Changing an antibody Fv against chromobox protein like protein 5

Our target is chromobox protein like protein 5 from Attini, possibly just one domain of it: MKDDSRIQGFKRELEADKILGSADDNGKLMYLMQWKGTDAVDMVSASEANAKCPQIVIRFYEERITWKRAKVKP

Our starting Fv, with VH and VL each numbered sequentially, is: VH: QVHLEESGGGLVKPGGSLRLSCVASGFSLSGYHASWIRQAPGKGLEWLSYIISSGFMSSNADSMKGRFTISRDNARSSLYLQVHSLRVEDTAVYYCAREDYDSDASSLLALHWGQGTLVTVSS VL: QSALTQPPSASGTPGQRVTISCSGSSSNIETSSVHWYQQLPGTAPKLLIYSNNNRPSGVPDRFSGSRSGTSASLAISGLRSEDEADYYCAARIPDELMWVFGTGTKVTVL

Backbone model:
């Protein structure tokens, strides 16, 4: 198909830069991926991202770690 | 050829609501991220909202503060902007736009625009 | 994110060169591609320059773009009366799923 001729996701053969967010697509975890060398963003599967760029995935979750603590009241 | 057709504008009173539509033809909308942009009379372009091709994620300009909701229906080749709590300063031409991509797939070509639909907010 | 700053107007006589600056920051122009749109009176914006310095098919070579640091520039050489329009720079911000537009420049042909 002509739309499939657009290179997207890991077919870009670019270095992954950052995961911008995640979504559930019918039980399948997906990431919105930003790439070095383009301003474009693509949805990729979590399984492929975990395999191909695990450090990017780790950084995504590290930035979103929250520490549960009671709200401080003065 | 790629075409975006906005509709749903018109005259509305302050505090009112409208649903703007954008129908795509000549391409598969489902492959493209999209935005709404507006332009008040005699003023510049103001980005309002962004939605990714799948519709799973979107963002809004801070100035819209939840009054505007972007959505898409890829089966109908359509984008929507629901606008609430309208004010006189929301009077503008509202454009839909898609992100174009270079056929070589390495760069964003920028936005492809529709013709716009006028929203007038007046007592 | 603040709008990108452009001069509100620029002017020249036919045949002259006009340049339009677009000032941003390290959070947009320095890290993102810059695009330029021409808006003729009463019309939708039209892509003029994409990815800093590329012309789409049908745009005359007298339009050129550049980017350096936190600034971008559009140049119109051989100015013609049909170039009288509003011009906007724009960038898509990589991390935030958003577009930022310049404040716009009205070009007048004297």
């Amino acid at each position: 198909m002509k739309d499939d001729s657009r290179i997207q996701g890991f077919k870009r053969e670019l270095e992954a830069d950052k995961i911008l967010g995640s979504a559930d697509d019918n039980g399948k975890l997906m990431y919105l991926m930003q790439w070095k060398g383009t301003d474009a963003v693509d949805m990729v599967s979590a399984s492929e991202a975990n395999a191909k760029c695990p450090q990017i995935v780790i950084r995504f979750y590290e930035e979103r770690i929250t520490w549960k603590r009671a709200k401080v009241k003065p | 050829q790629v075409h975006l057709e906005e509709s749903g504008g018109g005259l509305v009173k302050p505090g009112g609501s409208l649903r703007l539509s954008c129908v795509a033809s000549g391409f598969s909308l489902s492959g493209y991220h999209a935005s709404w942009i507006r332009q008040a009379p005699g003023k510049g372009l103001e980005w309002l909202s962004y939605i990714i091709s799948s519709g799973f994620m979107s963002s809004n300009a801070d100035s819209m503060k939840g009054r505007f909701t972007i959505s898409r229906d890829n089966a109908r080749s359509s984008l929507y902007l629901q606008v609430h709590s309208l004010r006189v300063e929301d009077t503008a031409v509202y454009y839909c736009a898609r992100e174009d991509y270079d056929s070589d797939a390495s760069s964003l070509l920028a936005l492809h625009w529709g013709q716009g639909t006028l929203v007038t907010v007046s007592s | 994110q603040s709008a990108l700053t452009q001069p509100p107007s620029a002017s020249g006589t036919p045949g002259q060169r006009v340049t339009i600056s677009c000032s941003g920051s390290s959070s947009n122009i320095e890290t993102s591609s810059v695009h330029w749109y021409q808006q003729l009176p009463g019309t939708a914006p039209k892509l003029l320059i994409y990815s800093n310095n590329n012309r789409p098919s049908g745009v005359p070579d007298r339009f050129s773009g550049s980017r350096s640091g936190t600034s971008a520039s559009l140049a119109i050489s051989g100015l013609r009366s049909e170039d009288e329009a509003d011009y906007y720079c724009a960038a898509r911000i990589p991390d935030e799923l958003m577009w930022v537009f310049g404040t716009g420049t009205k070009v007048t042909v004297l």

None of these binders has been made or tested, so every structure and binding effect is a prediction.

Trial 1. The model says VH I52Y/A105M with VL S33V greatly weakens the interface. In the template, our best design so far, VH I52 rests against target L32 and M43, VH A105 touches target I7, and the VL S33 backbone hydrogen-bonds to target D39. The variant has no reliable pose. Larger side chains may crowd these sites, but we cannot single one out.

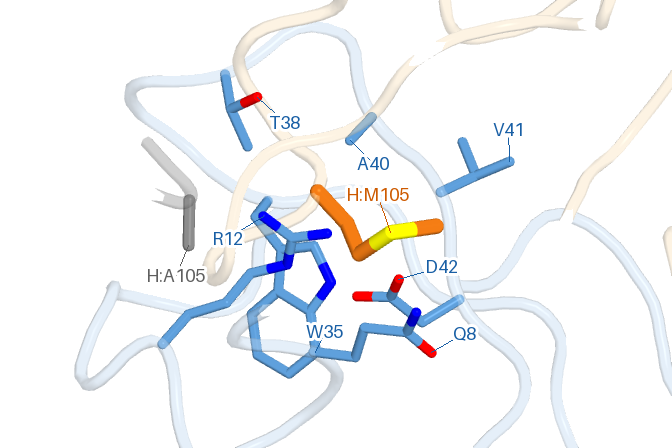
VH A105M near target R12, T38 and A40, overlaid on the template's pose, with the old side chain gray, the new one orange and target residues blue. Each close-up shows one of several predicted models, with close polar atoms joined by dashes; the description keeps to bonds found in a majority of the models.

Trial 2. Predicted affinity for the VH F56G/E99R/A105P variant drops sharply, and the model cannot place it confidently. Glycine removes the ring lying against target A23 and D25, proline constrains CDR-H3, and arginine reverses a charge that has no steady target contact. Any of these could be responsible.

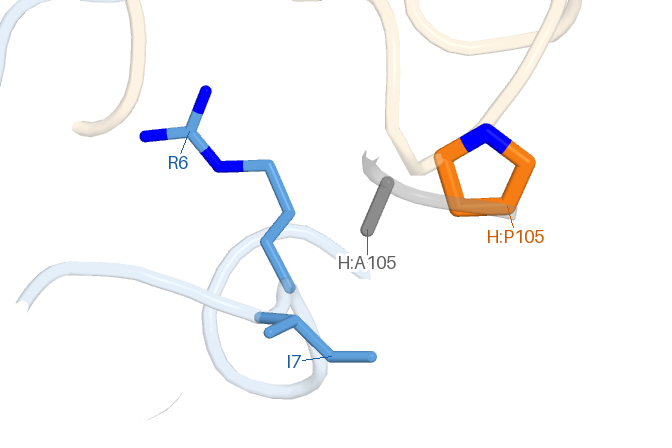
VH A105P with target R6 and I7.

Trial 3. If the binder takes on VH F56L, its predicted engagement is preserved. Leucine covers target A23 and D25 as phenylalanine does, so this CDR-H2 position apparently needs no aromatic ring. VH Y32 also picks up target D3, but we keep the template.

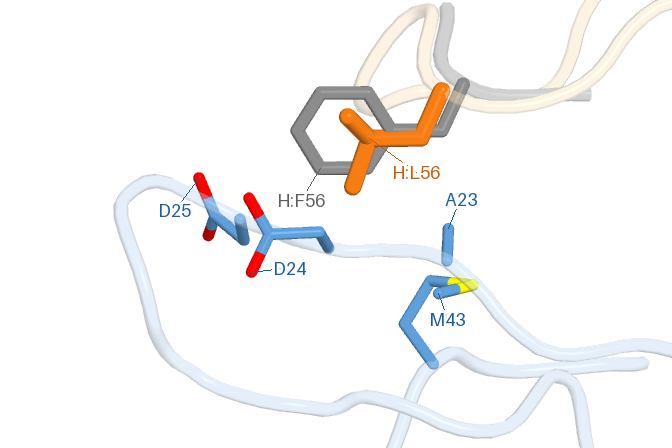
VH F56L beside target A23, D25 and M43.

Trial 4. Relative to the template, VH L108S is predicted to bind about the same. The leucine only grazes target T38 and D39, so there is probably little to lose when serine leaves them. Elsewhere in CDR-H3, Y101 moves from target A40 to I7, and VH L109 takes over A40.

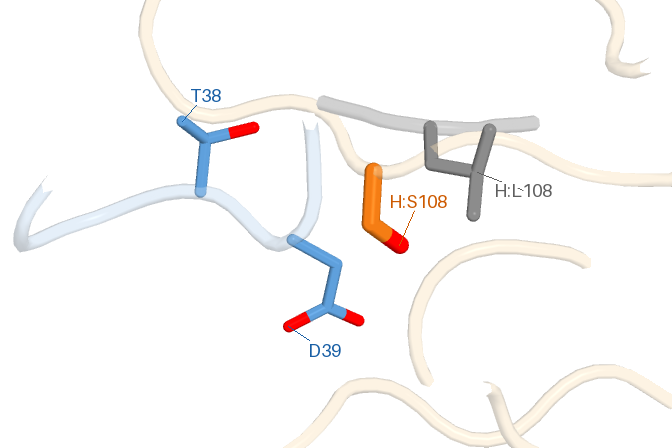
VH L108S with target T38 and D39.

Trial 5. With VH S107D, the modelled hold on the target loosens greatly, leaving no dependable pose. The serine only brushes target T38, yet this single change is enough. Aspartate may be repelled by nearby target D39, or it may disturb the shape of CDR-H3.

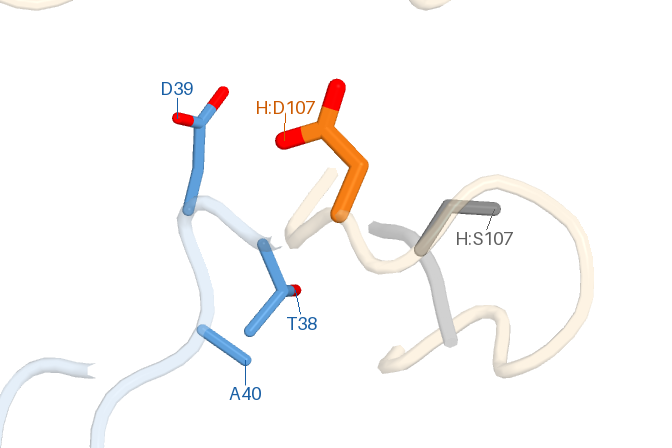
VH S107D overlaid on the template's pose, near target T38, D39 and A40.

Trial 6. VH I52N/F56N/S107A seems, in the prediction, to hurt binding badly, and no convincing complex emerges. The asparagines replace hydrophobic side chains covering target L32, M43 and A23. Putting polar amides there is plausibly costly, though the alanine near target T38 may contribute too.

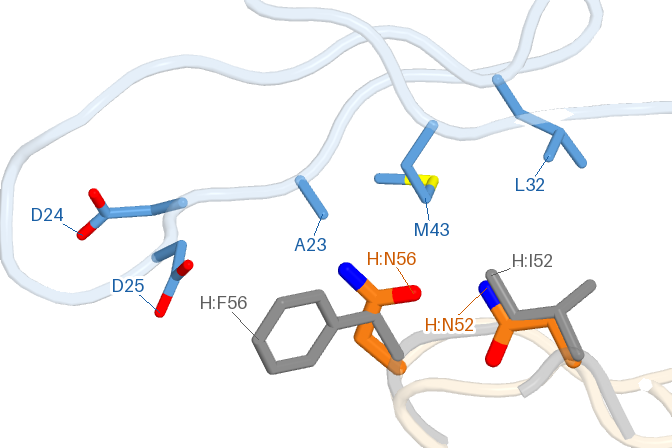
VH I52N/F56N overlaid on the template's pose, near target A23, D25, L32 and M43.

Trial 7. The model says VH F56L/D100N/L108T strengthens the interface, and this becomes our template. VH L56 keeps target A23 and D25, while VH N100 and T108 have no steady contact. Around them, VH M57 gains target A23, VH Y101 hydrogen-bonds to the target I7 backbone, and VH L109 takes over target A40. F56L alone is neutral, and L108S gives a similar loop rearrangement without benefit. Removing a negative charge near an acidic target may therefore matter, but D100N is never tried alone.

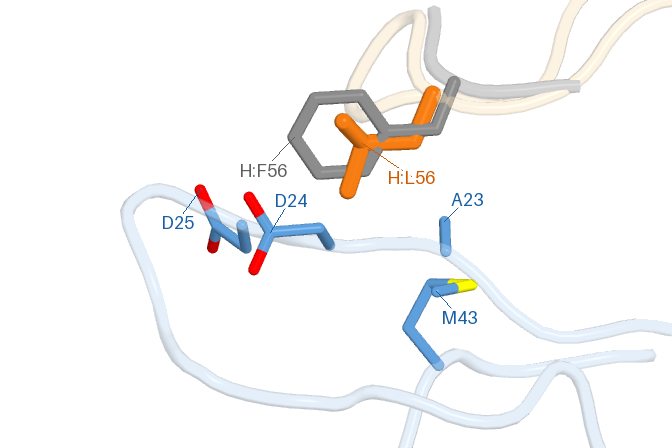
VH F56L with target A23, D24, D25 and M43.

Trial 8. Predicted affinity for the VH M57W/Y101M/A105Q variant goes down. VH M57 spreads over target G21, S22, A23, L32 and M43, whereas tryptophan reaches only G21 and L32, perhaps because a rigid ring fits less well. VH M101 trades the tyrosine's contacts with target R6 and I7 for Q8, and VH Q105 loses a backbone hydrogen bond to target T38. Each loss could contribute.

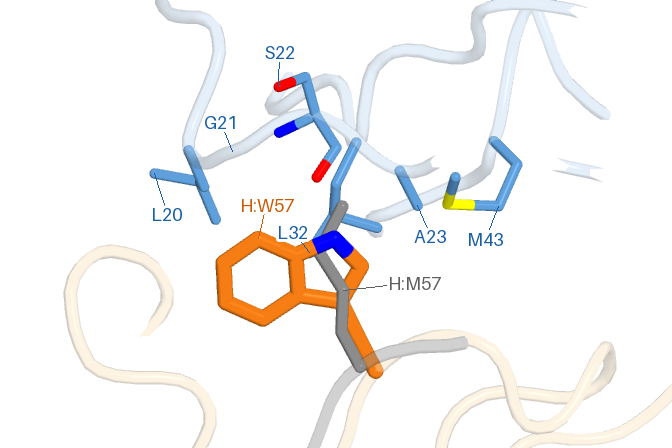
VH M57W among target G21, S22, A23, L32 and M43.

Trial 9. If the binder takes on VL R92I, its engagement is expected to stay about the same. In CDR-L3, arginine hydrogen-bonds to the backbone of target D39, while isoleucine simply leans against that residue. Packing seems an adequate substitute, and the template keeps its arginine.

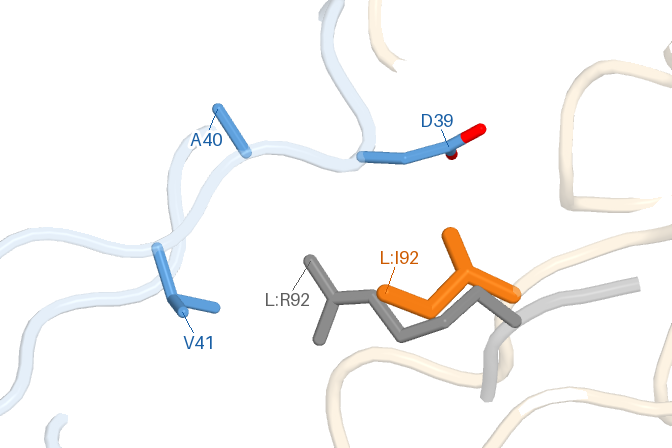
VL R92I beside target D39, A40 and V41.

Trial 10. Relative to the template, VH T108H with VL S32G/L97E is predicted to bind far worse, and its pose is uncertain. VH T108 and VL S32 make little or no contact, but VL L97 sits against target L32. A charge on that hydrophobic spot is the natural suspect, though it is not isolated here.

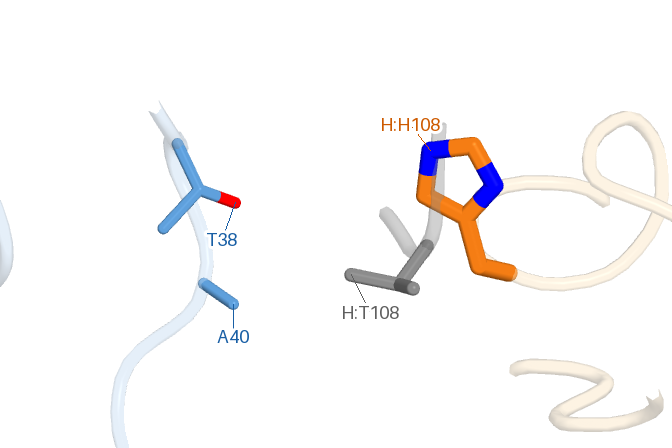
VH T108H overlaid on the template's pose, near target T38 and A40.

Trial 11. With VH G31P and VL P94F/L97F, the computed hold loosens greatly, and the model settles on no pose. Proline restricts CDR-H1 where the glycine backbone bonds to target R6. The two rings add bulk where VL P94 meets target Q34 and D39 and VL L97 meets target L32. Strain or crowding could explain the result.

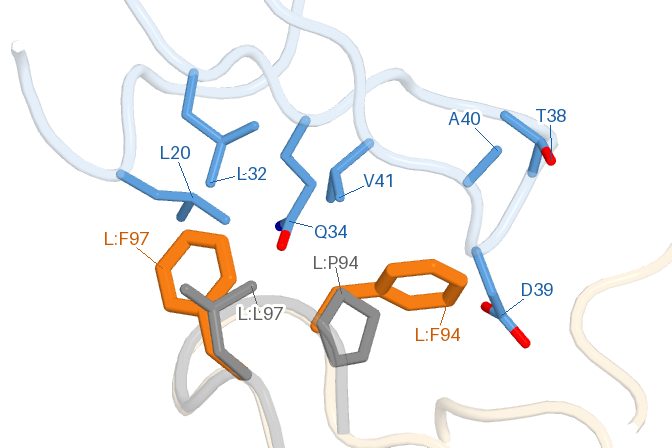
VL P94F/L97F overlaid on the template's pose, near target L32, Q34 and D39.

Trial 12. VH L109P seems not to matter for predicted binding. Proline lies against target D39 and A40 just as leucine does, suggesting that a compact nonpolar side chain suffices. VH H33 stops packing against target V41 and VH Y101 loses its bond to target I7, at no evident cost. We keep the template.

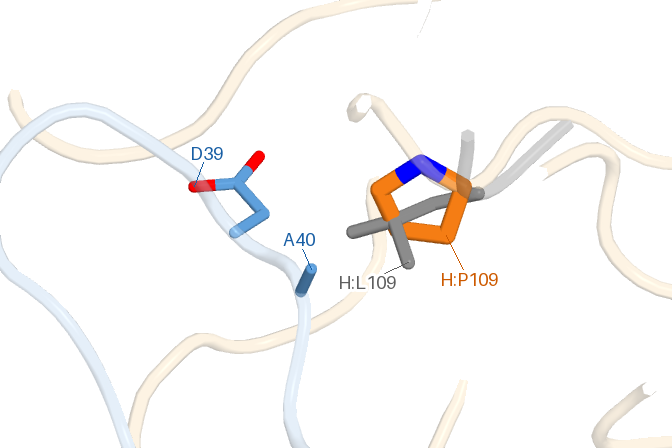
VH L109P with target D39 and A40.

Trial 13. The model says VH G31N leaves the interface about as strong as before. Asparagine keeps the backbone hydrogen bond to target R6 and adds one to target D3. The extra bond brings no gain, perhaps because water serves these polar groups equally well.

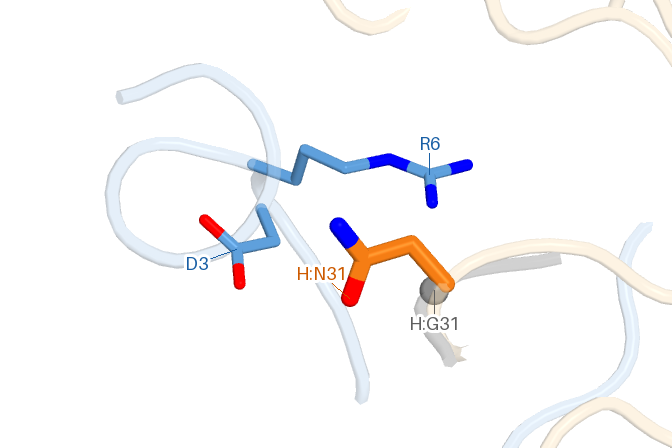
VH G31N with target D3 and R6.

Trial 14. Predicted affinity for VH G31Y/L109K with VL P94F goes down. VH Y31 rests on target R6 without the backbone bond, VH K109 keeps target A40 but loses D39, and VL F94 adds target T38 to Q34 and D39. The pose shifts, and hydrogen bonds from VH Y101 to target I7 and VL S33 to target D39 disappear. The added bulk may be displacing the target.

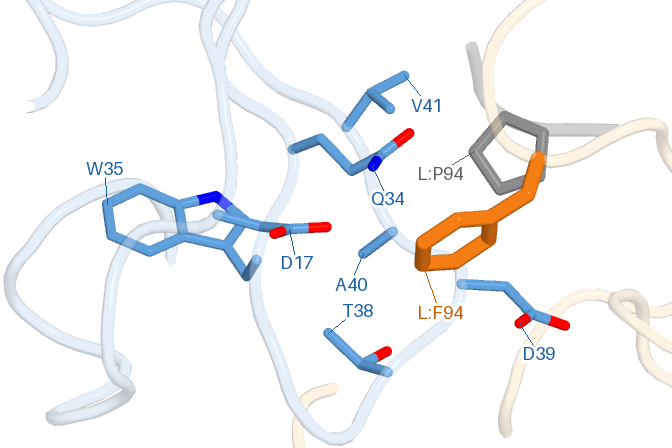
VL P94F near target Q34, T38 and D39.

Trial 15. If the binder takes on VH S106K, its predicted engagement is enhanced, and we carry this forward. Serine only skims target G37 and T38, whereas lysine packs against T38 and bonds to it through the backbone. The pose shifts: VH G31 switches from target R6 to Q8, VH Y32 gains target D3, and VH L56 leaves target A23. No salt bridge appears, so the benefit may come from better seating or general attraction to the acidic surface.

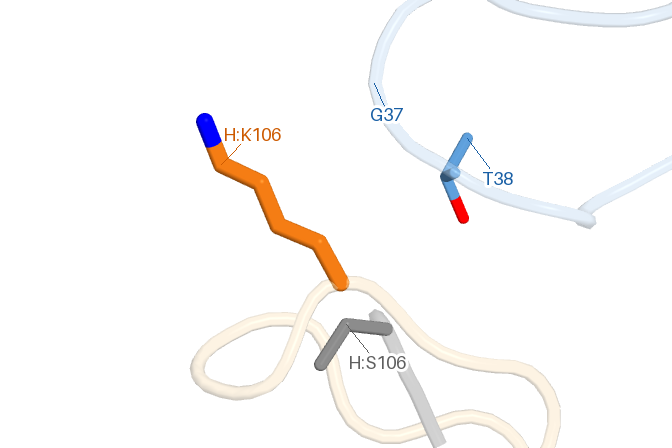
VH S106K with target G37 and T38.

Trial 16. Relative to the new template, VH G31D is predicted to bind about the same. Aspartate keeps the backbone bond to target Q8 and adds a salt bridge to target R6, while VH N100 loses touch with target D3. As with asparagine here, an extra polar contact earns nothing, so glycine stays.

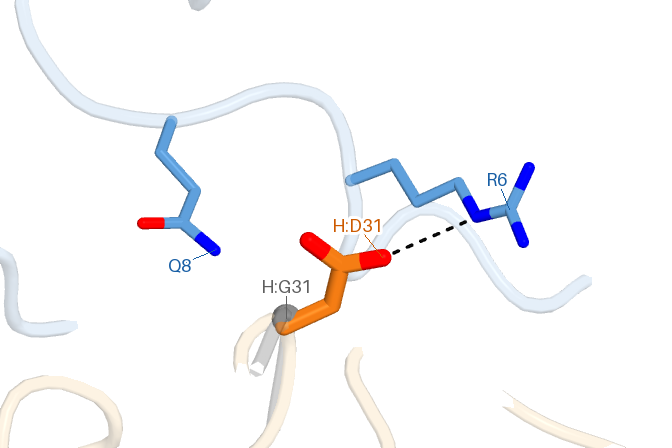
VH G31D with target R6 and Q8.

Trial 17. With VL E30G/T31S/P94R, the modelled hold tightens, and we keep all three changes. VL P94 is only loosely in contact in this template. Arginine there forms a salt bridge with target D17, packs along Q34, and hydrogen-bonds to the backbones of W35 and T38, although VL D95 now lies near the like charge of D17. In CDR-L1, G30 makes no steady contact and S31 grazes target D39. The arginine is the likeliest contributor, but losing the glutamate's charge may also help.

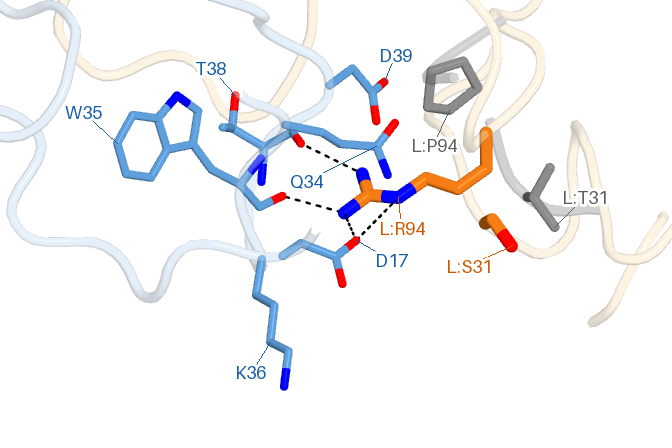
VL T31S/P94R near target D17, Q34, W35, T38 and D39.

Our best design carries VH F56L/D100N/S106K/L108T and VL E30G/T31S/P94R. It has a confidently modelled interface and is predicted to bind far better than the start: VH: QVHLEESGGGLVKPGGSLRLSCVASGFSLSGYHASWIRQAPGKGLEWLSYIISSGLMSSNADSMKGRFTISRDNARSSLYLQVHSLRVEDTAVYYCARENYDSDAKSTLALHWGQGTLVTVSS VL: QSALTQPPSASGTPGQRVTISCSGSSSNIGSSSVHWYQQLPGTAPKLLIYSNNNRPSGVPDRFSGSRSGTSASLAISGLRSEDEADYYCAARIRDELMWVFGTGTKVTVL

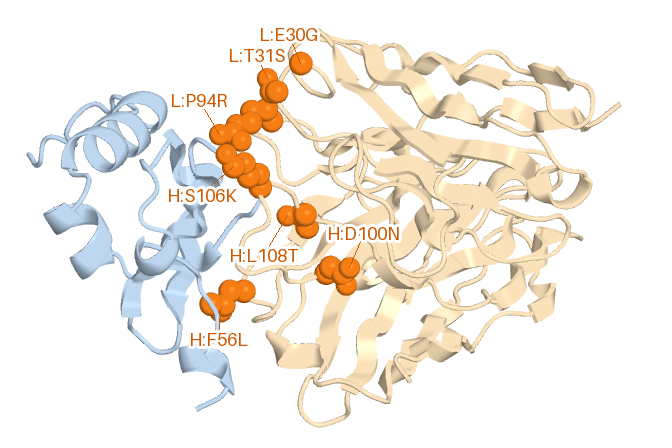
The final complex, with the target pale blue, the binder pale orange and the changed side chains as orange spheres.

So what does this target want? The predictions favor hydrophobic cover for the strands around target A23, L32 and M43, supplied by VH I52, L56 and M57 and VL L97. Variants that put polar or much larger side chains there fare worse, though always alongside other changes.

Around that patch, they favor hydrogen bonds, many involving backbone: VH G31, H33 and Y101 to target R6, V41 and I7, and VL S33 and D95 to target D39 and Q34. They also favor long, positive side chains, with VH K106 at target T38 and VL R94 reaching target D17. Every improvement makes the binder more positive, but position matters, since variants containing VH E99R or L109K do worse. Extra polar contacts at VH 31 offer no predicted gain, and the clearest single thing to avoid is aspartate at VH 107, beside target T38 and D39.